Designing a nanobody against Legionella MIP

The target is the FKBP-type PPIase domain of the outer membrane protein MIP from Legionella pneumophila.

Target sequence: SDTVTVEYTGRLIDGTVFDSTEKTGKPATFQVSQVIPGWTEALQLMPAGSTWEIYVPSGLAYGPRSVGGPIGPNETLIFKIHLISVKKSS

Starting nanobody, numbered sequentially rather than by an antibody scheme: QWQLVESGGGLVQAGGSLRLSCTASGFTFIDYDMGWYRQTAGNEREWVAFIFSAGAIRYADSVKGRFTISRDNAKNTVYLQMNSLKPEDTAVYYCAAIDLVLKRGFHWGQGTPVTVSS

The predicted pose of the binder on its target:
């Protein structure tokens, strides 16, 4: 699958930041096939250089059911994603 | 190779304290949310404490004010300081590493048993 390089911040609906590339000061790299479906859909539509804010229901980010406590079953994850570049798969 | 190794469990009297540690290797620790869960025989694994990669912290109501989660990114280690322990805190405690961006972003340790005697 394609590989993307992004800068992003993830937060809960109450404004709590749970993850951000600002912590390291370095962009993150992901294979598009390996991220959660909300990200995959957005990344396939985003132009390189753009910044989108996406809202992902916790069910799409929800792993094994034992994780549900810190992330409620109806929690919305908010990601602000700046797409720096796309490296197409060979 | 992904690894999470818990330590610090054991037998303690009610009212006592224990500090659990979980050391991670094989992934970029700073990118992961870290949590502690616990499980008693025949029951589902229960969330205890969670520290997001960005630093925010959440606790289950049953442990608020008694337990403190922290992380040391330089040592790839997450800690759970457990004070004022009660017999109902008896469980196997599991460290978890979670990346909320990835489909398969959950990793579990092997667990460290904690027994709180009355």
């Amino acid at each position: 699958s394609d590989t993307v390089t992004v800068e992003y911040t993830g937060r809960l609906i109450d404004g709590t930041v749970f993850d951000s590339t600002e912590k390291t000061g370095k962009p993150a790299t992901f294979q598009v096939s390996q991220v959660i479906p909300g990200w995959t859909e957005a990344l396939q539509l985003m132009p390189a250089g753009s910044t989108w804010e996406i809202y992902v229901p916790s069910g799409l980010a929800y792993g094994p059911r034992s994780v549900g406590g810190p992330i409620g079953p109806n929690e919305t994850l908010i990601f602000k994603i700046h797409l720096i570049s796309v490296k197409k798969s060979s | 190779q992904w690894q999470l190794v818990e330590s610090g469990g054991g037998l303690v009297q009610a009212g006592g304290s224990l500090r659990l540690s979980c050391t991670a290797s094989g992934f970029t620790f700073i990118d992961y949310d870290m949590g502690w869960y616990r499980q008693t025989a025949g029951n589902e694994r229960e969330w205890v404490a969670f520290i997001f990669s960005a630093g925010a912290i959440r606790y289950a109501d049953s442990v608020k004010g008694r337990f403190t989660i922290s992380r040391d990114n330089a040592k790839n280690t997450v800690y759970l300081q457990m004070n004022s322990l009660k017999p109902e805190d008896t469980a196997v405690y599991y460290c978890a590493a979670i990346d909320l961006v990835l489909k398969r972003g959950f990793h579990w340790g092997q667990g460290t048993p904690v027994t709180v005697s009355s």

All structures and binding effects here are computed, not measured.

Round 1 tries F50W+F52L+I98V on the starting design, our first template. Binder Phe50 rests on target Pro70, Phe52 lies against target Phe18 and Ile71, and Ile98 grazes target Val67. Predicted binding is tentatively unchanged. The pose shifts, with Trp50 covering target Leu12, Phe18, Pro70 and Ile71, Leu52 keeping only Phe18, and Val98 making no lasting contact. The larger ring may make up for its smaller neighbour. The template stays.

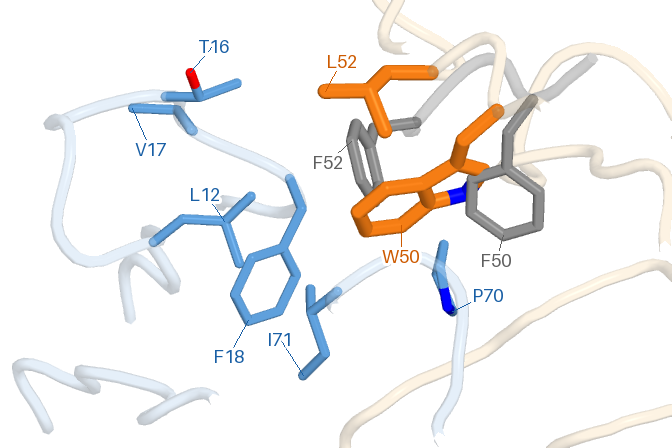
F50W and F52L near target Leu12, Phe18, Pro70 and Ile71, with old side chains gray, new ones orange and target residues blue. Throughout, dashed lines are the polar contacts of just the one model drawn; the text follows the consensus of the predictions, so the two can differ.

Round 2 is F50M+A56H+V101I. Binder Phe50 touches target Pro70, and Ala56 skims target Thr16 and Val17. Val101, in CDR3, sits in a hydrophobic pocket formed by target Tyr8, Phe30, Val35 and Trp39. The complex is predicted to be as stable as before, so nothing is kept. Ile101 also reaches target Phe79 and His56 settles against Thr16 and Val17, but Met50 loses Pro70, so gains and losses may cancel.

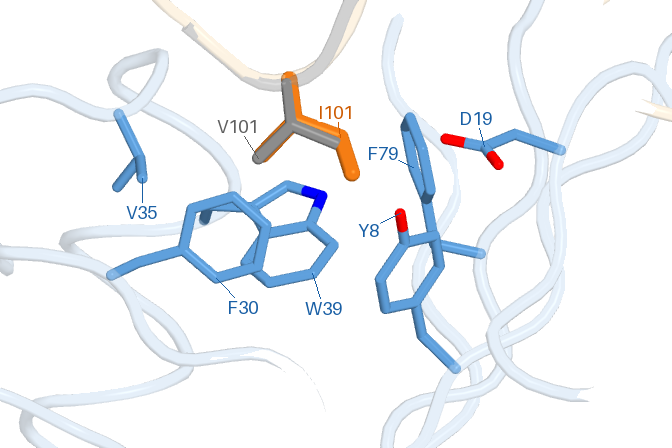
V101I among target Tyr8, Phe30, Val35, Trp39 and Phe79.

Round 3 brings S53D+K103N+F106M. Binder Ser53 hydrogen-bonds to target Phe18 and Asp19, Lys103 runs along target Ser33 to Val35, and Phe106 touches target Tyr62 and Val67. Modelled binding remains comparable, and the template stands. Asp53 forms a salt bridge with target Lys23, perhaps offset by repulsion from Asp19. Asn103 preserves a backbone hydrogen bond to target Gln34, while Met106 only brushes Val67.

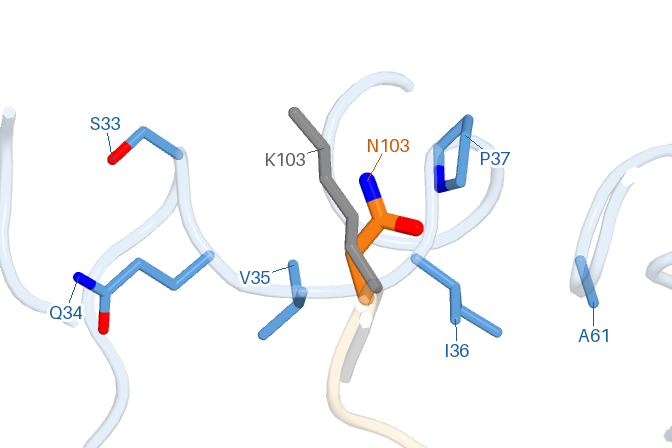
K103N beside target Ser33, Gln34, Val35 and Ile36.

Round 4 tests A54D alone. This CDR2 alanine nestles against target Val17, Phe18 and Asp19, bonding backbone to backbone with Phe18. When it is replaced in the template, predicted binding weakens. Asp54 holds only Val17, and binder Ser53 loses its bond to Asp19. A carboxylate probably fits poorly in this snug spot beside an acidic target residue.

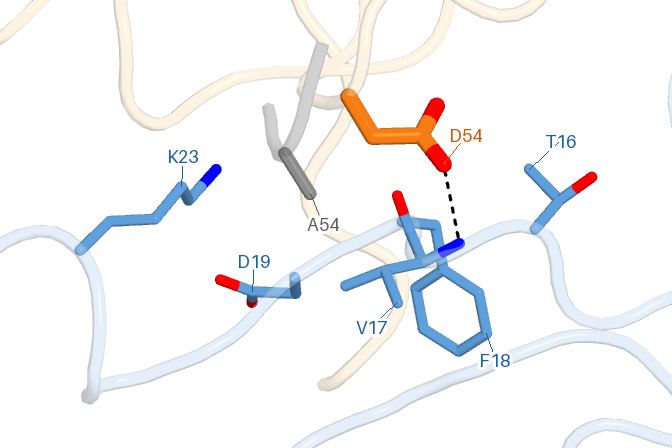
A54D beside target Val17, Phe18 and Asp19.

Round 5 combines S53A+V101T+K103D. Binder Ser53 bonds to target Phe18 and Asp19, Val101 occupies the pocket, and Lys103 contacts target Ser33 to Val35. The prediction is that this set weakens binding. Ala53 keeps only its backbone bond to Phe18, Asp103 gains a salt bridge to target Arg65, and Thr101 loses target Tyr8 and Val35. A hydroxyl in a greasy pocket is a plausible cause, though it is not tested alone.

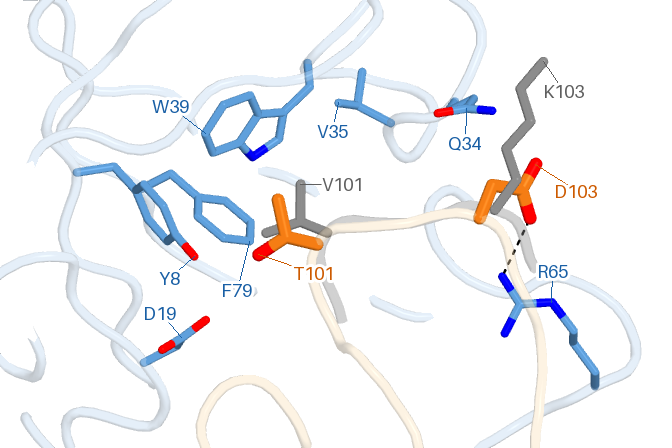
V101T and K103D with target Tyr8, Val35, Trp39 and Arg65.

Round 6 tries S53L, replacing the binder serine that bonds to target Phe18 and Asp19. Computed binding appears unchanged, so the template stays. Leu53 leans on target Asp19 and Lys23, while binder Ala54 loses its hold on Phe18. New packing may roughly repay the lost hydrogen bonds.

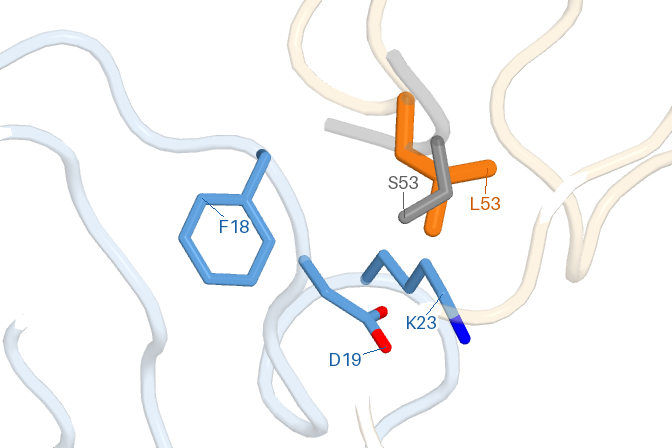
S53L with target Phe18, Asp19 and Lys23.

Round 7 is A56P+K103D+R104E. Binder Ala56 skims target Thr16 and Val17, Lys103 lies along target Ser33 to Val35, and Arg104 has no regular partner. With these substitutions the complex is predicted to be more stable, and this becomes the template. Pro56 presses on Thr16, Asp103 keeps only the backbone bond to Gln34, and Glu104 has no firm contact. The contacts explain little. Proline may stiffen CDR2, or a more negative CDR3 may suit the area around target Arg65.

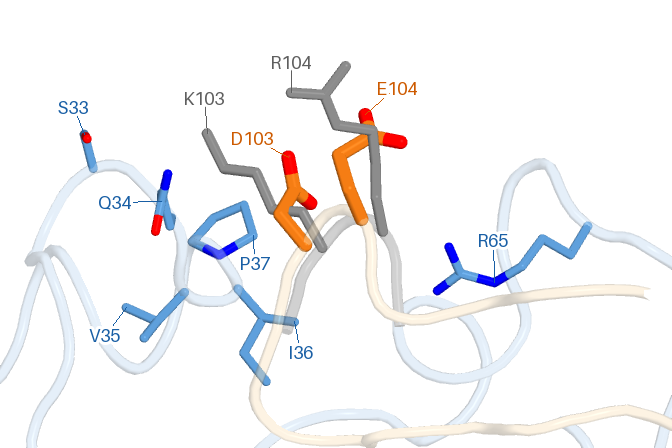
K103D and R104E near target Gln34, Val35 and Arg65.

Round 8 applies S53A+D103A+F106A. Binder Ser53 bonds to target Phe18 and Asp19, Asp103 bonds to the backbone of target Gln34, and Phe106 rests on target Tyr62. Predicted binding deteriorates. Ala53 hardly reaches its partners, Ala103 retains the Gln34 bond, and Ala106 touches target Arg65 instead of Tyr62. Losing the ring, the charge or the serine's bonds could each contribute.

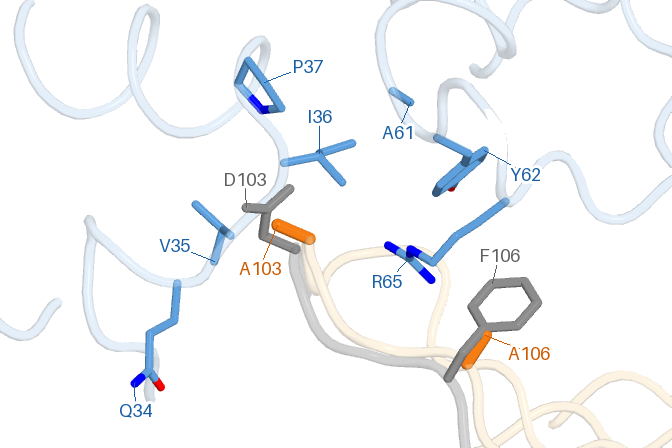
D103A and F106A near target Gln34, Tyr62 and Arg65.

Round 9 tests A54I+V101L+F106E. Binder Ala54 sits against target Val17 to Asp19, Val101 fills the pocket, and Phe106 touches target Tyr62. Introducing these into the template weakens modelled binding. Ile54 loses the backbone bond to target Phe18, Leu101 loses target Val35, and Glu106 trades Tyr62 for target Pro64. As in round 4, a larger residue at 54 may disturb backbone pairing, but the blame could be shared.

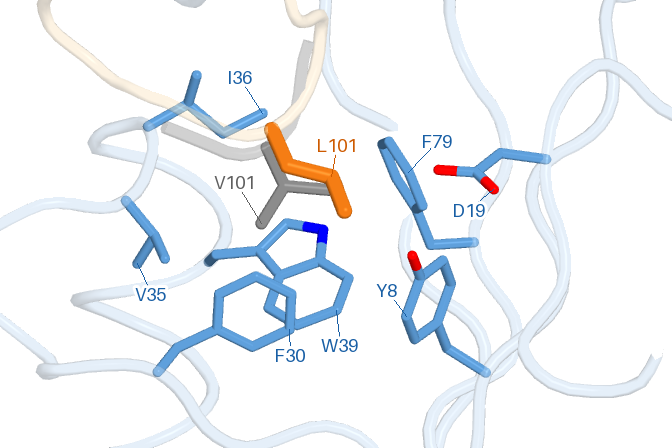
V101L among target Tyr8, Phe30, Val35, Trp39 and Phe79.

Round 10 brings S53A+R58K+V101I. Binder Ser53 bonds to target Phe18 and Asp19, Arg58 contacts target Thr16 and Pro70, and Val101 touches the pocket walls, including target Phe79 in this template. The set is expected to strengthen binding, and it is carried forward. Ala53 pairs with the Phe18 backbone and lies against Asp19, Lys58 adds a salt bridge to target Asp14, and Ile101 keeps valine's partners. The CDR2 contacts offer a likely explanation, although this round cannot separate the three.

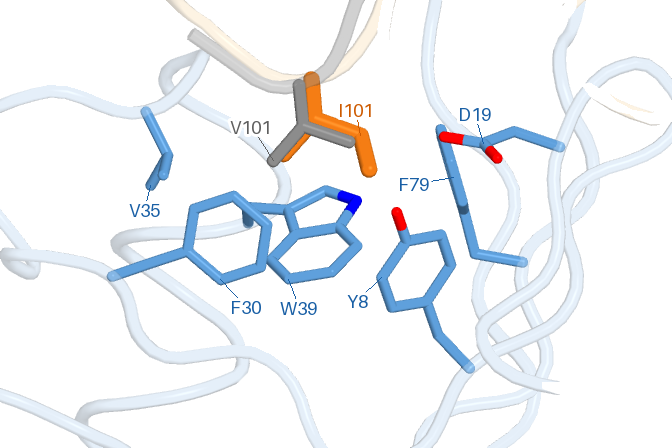
V101I surrounded by target Tyr8, Phe30, Val35, Trp39 and Phe79.

Round 11 is I98G+D103M+E104D. Binder Ile98 and Glu104 lightly touch target Val67 and Arg65 respectively, and Asp103 bonds to the backbone of target Gln34. Predicted binding is sharply reduced. Met103 keeps that bond and Asp104 forms a salt bridge with Arg65, but Gly98 has no stable contact and the pose shifts. Glycine may loosen CDR3 in a way that the valine of round 1 does not.

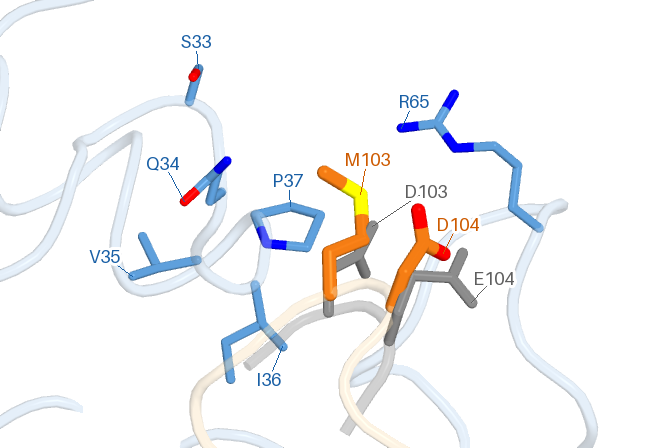
D103M and E104D near target Gln34, Val35 and Arg65.

Round 12 combines D33S+I101V+D103K. Binder Asp33, in CDR1, grazes target Phe18, Ile101 fills the pocket, and Asp103 pairs with target Gln34. The modelled complex is about as stable as before, so the template stays. Ser33 still only grazes Phe18, Val101 loses target Phe79, and Lys103 spreads along target Ser33 to Ile36. These could be neutral substitutions or opposing effects.

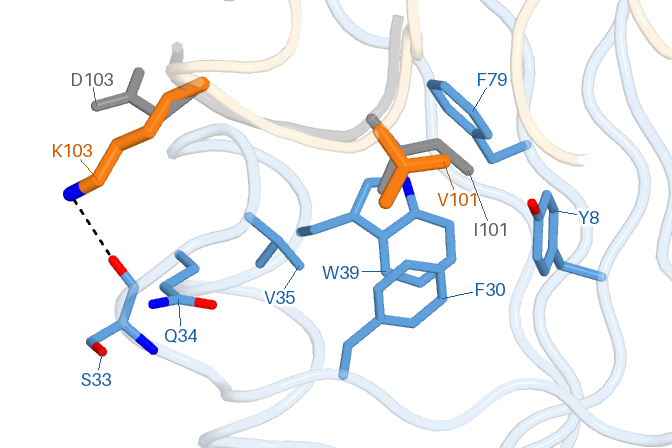
I101V and D103K with target Ser33, Gln34, Val35, Trp39 and Phe79.

Round 13 tries I30Q+L100Y+I101F. Binder Ile30 contacts target Lys23, Leu100 lies against target Phe18, Leu60, Ile71 and Leu77, and Ile101 occupies the pocket. Computed binding deteriorates greatly. No reliable bound arrangement emerges, so there are no new contacts to interpret. Adjacent aromatic rings may simply be too bulky for sites that accommodate leucine and isoleucine.

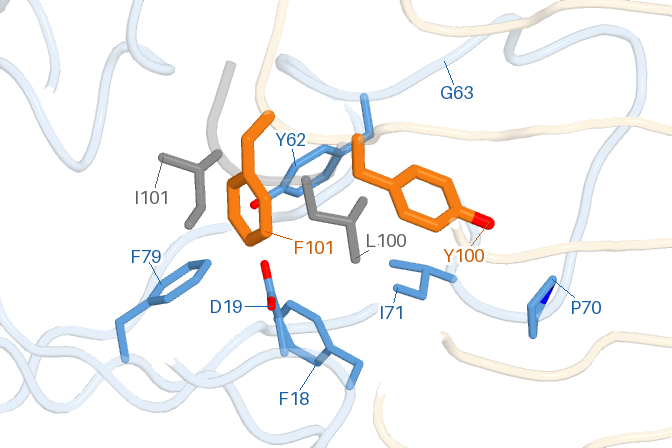
I101F and L100Y with target Phe18, Tyr62, Ile71 and Phe79.

Round 14 tests D33Y, at the binder aspartate that just reaches target Phe18. With this in the template, predicted binding is much weaker. Tyr33 contacts target Phe18 and Asp19 and bonds to the Phe18 backbone, while binder Ile30 loses its packing against target Lys23. The ring probably displaces its surroundings at a cost that its own contacts cannot repay.

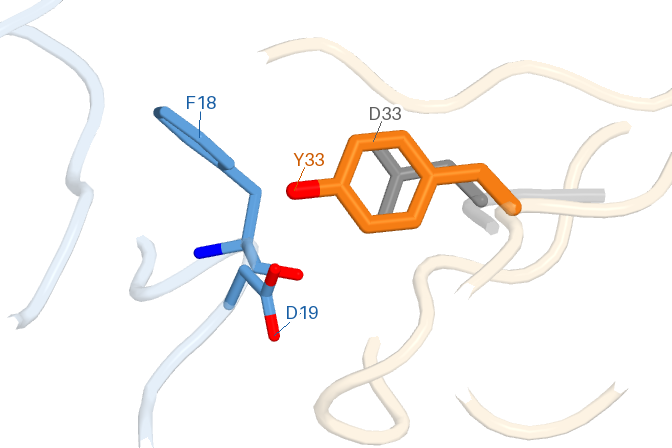
D33Y beside target Phe18 and Asp19.

Round 15 isolates I101V. Binder Ile101 touches target Tyr8, Phe30, Val35, Trp39 and Phe79 and bonds to the backbone of target Ile36. The expectation is that binding stays unchanged, and isoleucine is retained. Valine makes all the same contacts, so either beta-branched hydrophobic residue seems adequate. That points to the CDR2 substitutions as the likelier source of the gain in round 10.

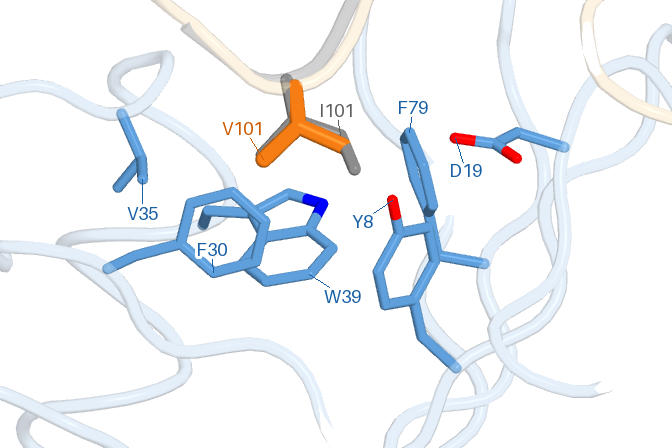
I101V among target Tyr8, Phe30, Val35, Trp39 and Phe79.

Round 16 applies A53S+I101V+D103K. Binder Ala53 contacts target Phe18 and Asp19, Ile101 sits in the pocket, and Asp103 pairs with target Gln34. Predicted binding is reduced. Ser53 and Lys103 both add hydrogen bonds, but Val101 loses target Phe79 and binder Asp31 loses its salt bridge to target Lys23. Since I101V alone is neutral, position 53, position 103 or the combination probably matters. Extra polar contacts may not cover the cost of shedding water.

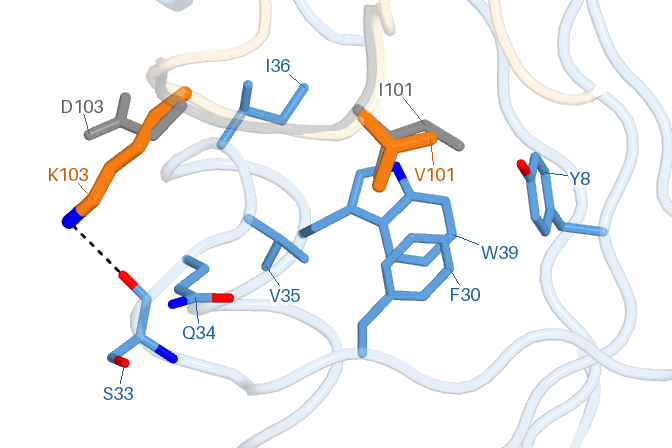
I101V and D103K with target Tyr8, Gln34, Val35, Ile36 and Trp39.

Round 17 tests D33S alone, again at the binder aspartate that grazes target Phe18. The complex is predicted to be more stable, and this becomes the template. Ser33 touches Phe18 just as lightly, so direct contacts do not explain the gain. A small neutral residue may relieve charge crowding near target Asp19 without tyrosine's bulk. In round 12, this benefit may be masking a cost from the accompanying substitutions.

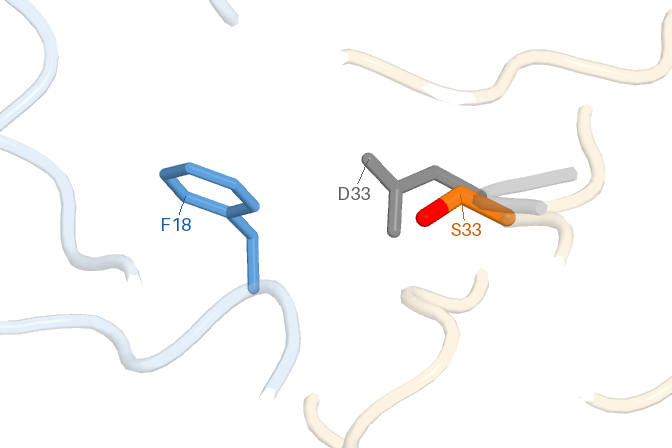
D33S beside target Phe18.

Round 18 is A54G+D103K+F106Y. Binder Ala54 lies against target Val17 to Asp19, Asp103 pairs with target Gln34, and Phe106 skims target Val67. Modelled binding remains comparable, and the template stands. Gly54 gives up packing but keeps the backbone bond to target Phe18, unlike the larger residues tried there. Lys103 extends along target Ser33 to Ile36 and Tyr106 settles on Val67, possibly compensating.

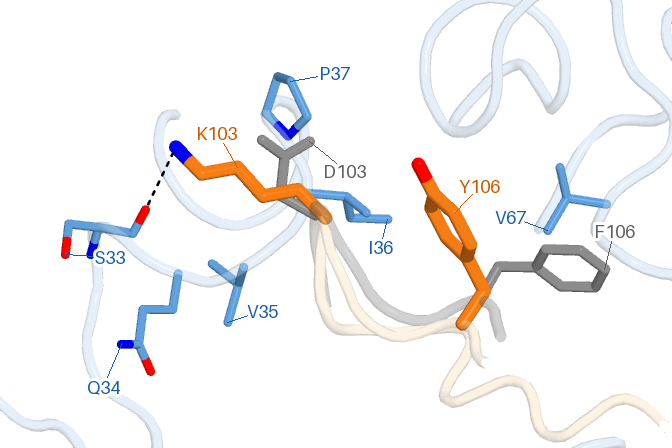
D103K and F106Y near target Gln34, Val35, Ile36 and Val67.

The best design overall comes from round 17. It carries D33S+S53A+A56P+R58K+V101I+K103D+R104E and is predicted to bind far better than the start, with a confidently modelled interface.

Final sequence: QWQLVESGGGLVQAGGSLRLSCTASGFTFIDYSMGWYRQTAGNEREWVAFIFAAGPIKYADSVKGRFTISRDNAKNTVYLQMNSLKPEDTAVYYCAAIDLILDEGFHWGQGTPVTVSS

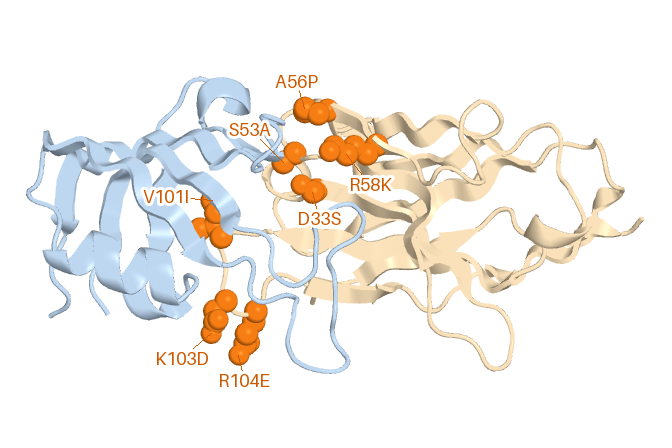
The final complex, with the target pale blue, the binder pale orange and side chains that differ from the start as orange spheres.

The predictions favor an aliphatic CDR3 anchor. Binder Leu100 covers target Phe18, Ile71 and Leu77, while isoleucine or valine at 101 fills the pocket around target Trp39. Binder positions 101 and 103 bond backbone to backbone with target Ile36 and Gln34. The Gln34 bond survives every side chain tried at 103, and the acidic pair at 103 and 104 is favored as part of a set with Pro56.

Along target Asp14 to Asp19, the predictions favor a compact CDR2, with alanines at 53 and 54 pairing with the Phe18 backbone and Lys58 reaching Asp14. Binder Trp47, Phe50 and Phe52 provide an aromatic surface for target Pro70. A small, neutral serine at binder position 33 is the only gain shown by a lone substitution.

The clearest things to avoid are tyrosine at binder position 33 and aspartate at 54. On the less direct evidence of combined substitutions, the predictions also disfavor bulk at 54, glycine at 98, threonine or leucine at 101, and paired aromatics at 100 and 101.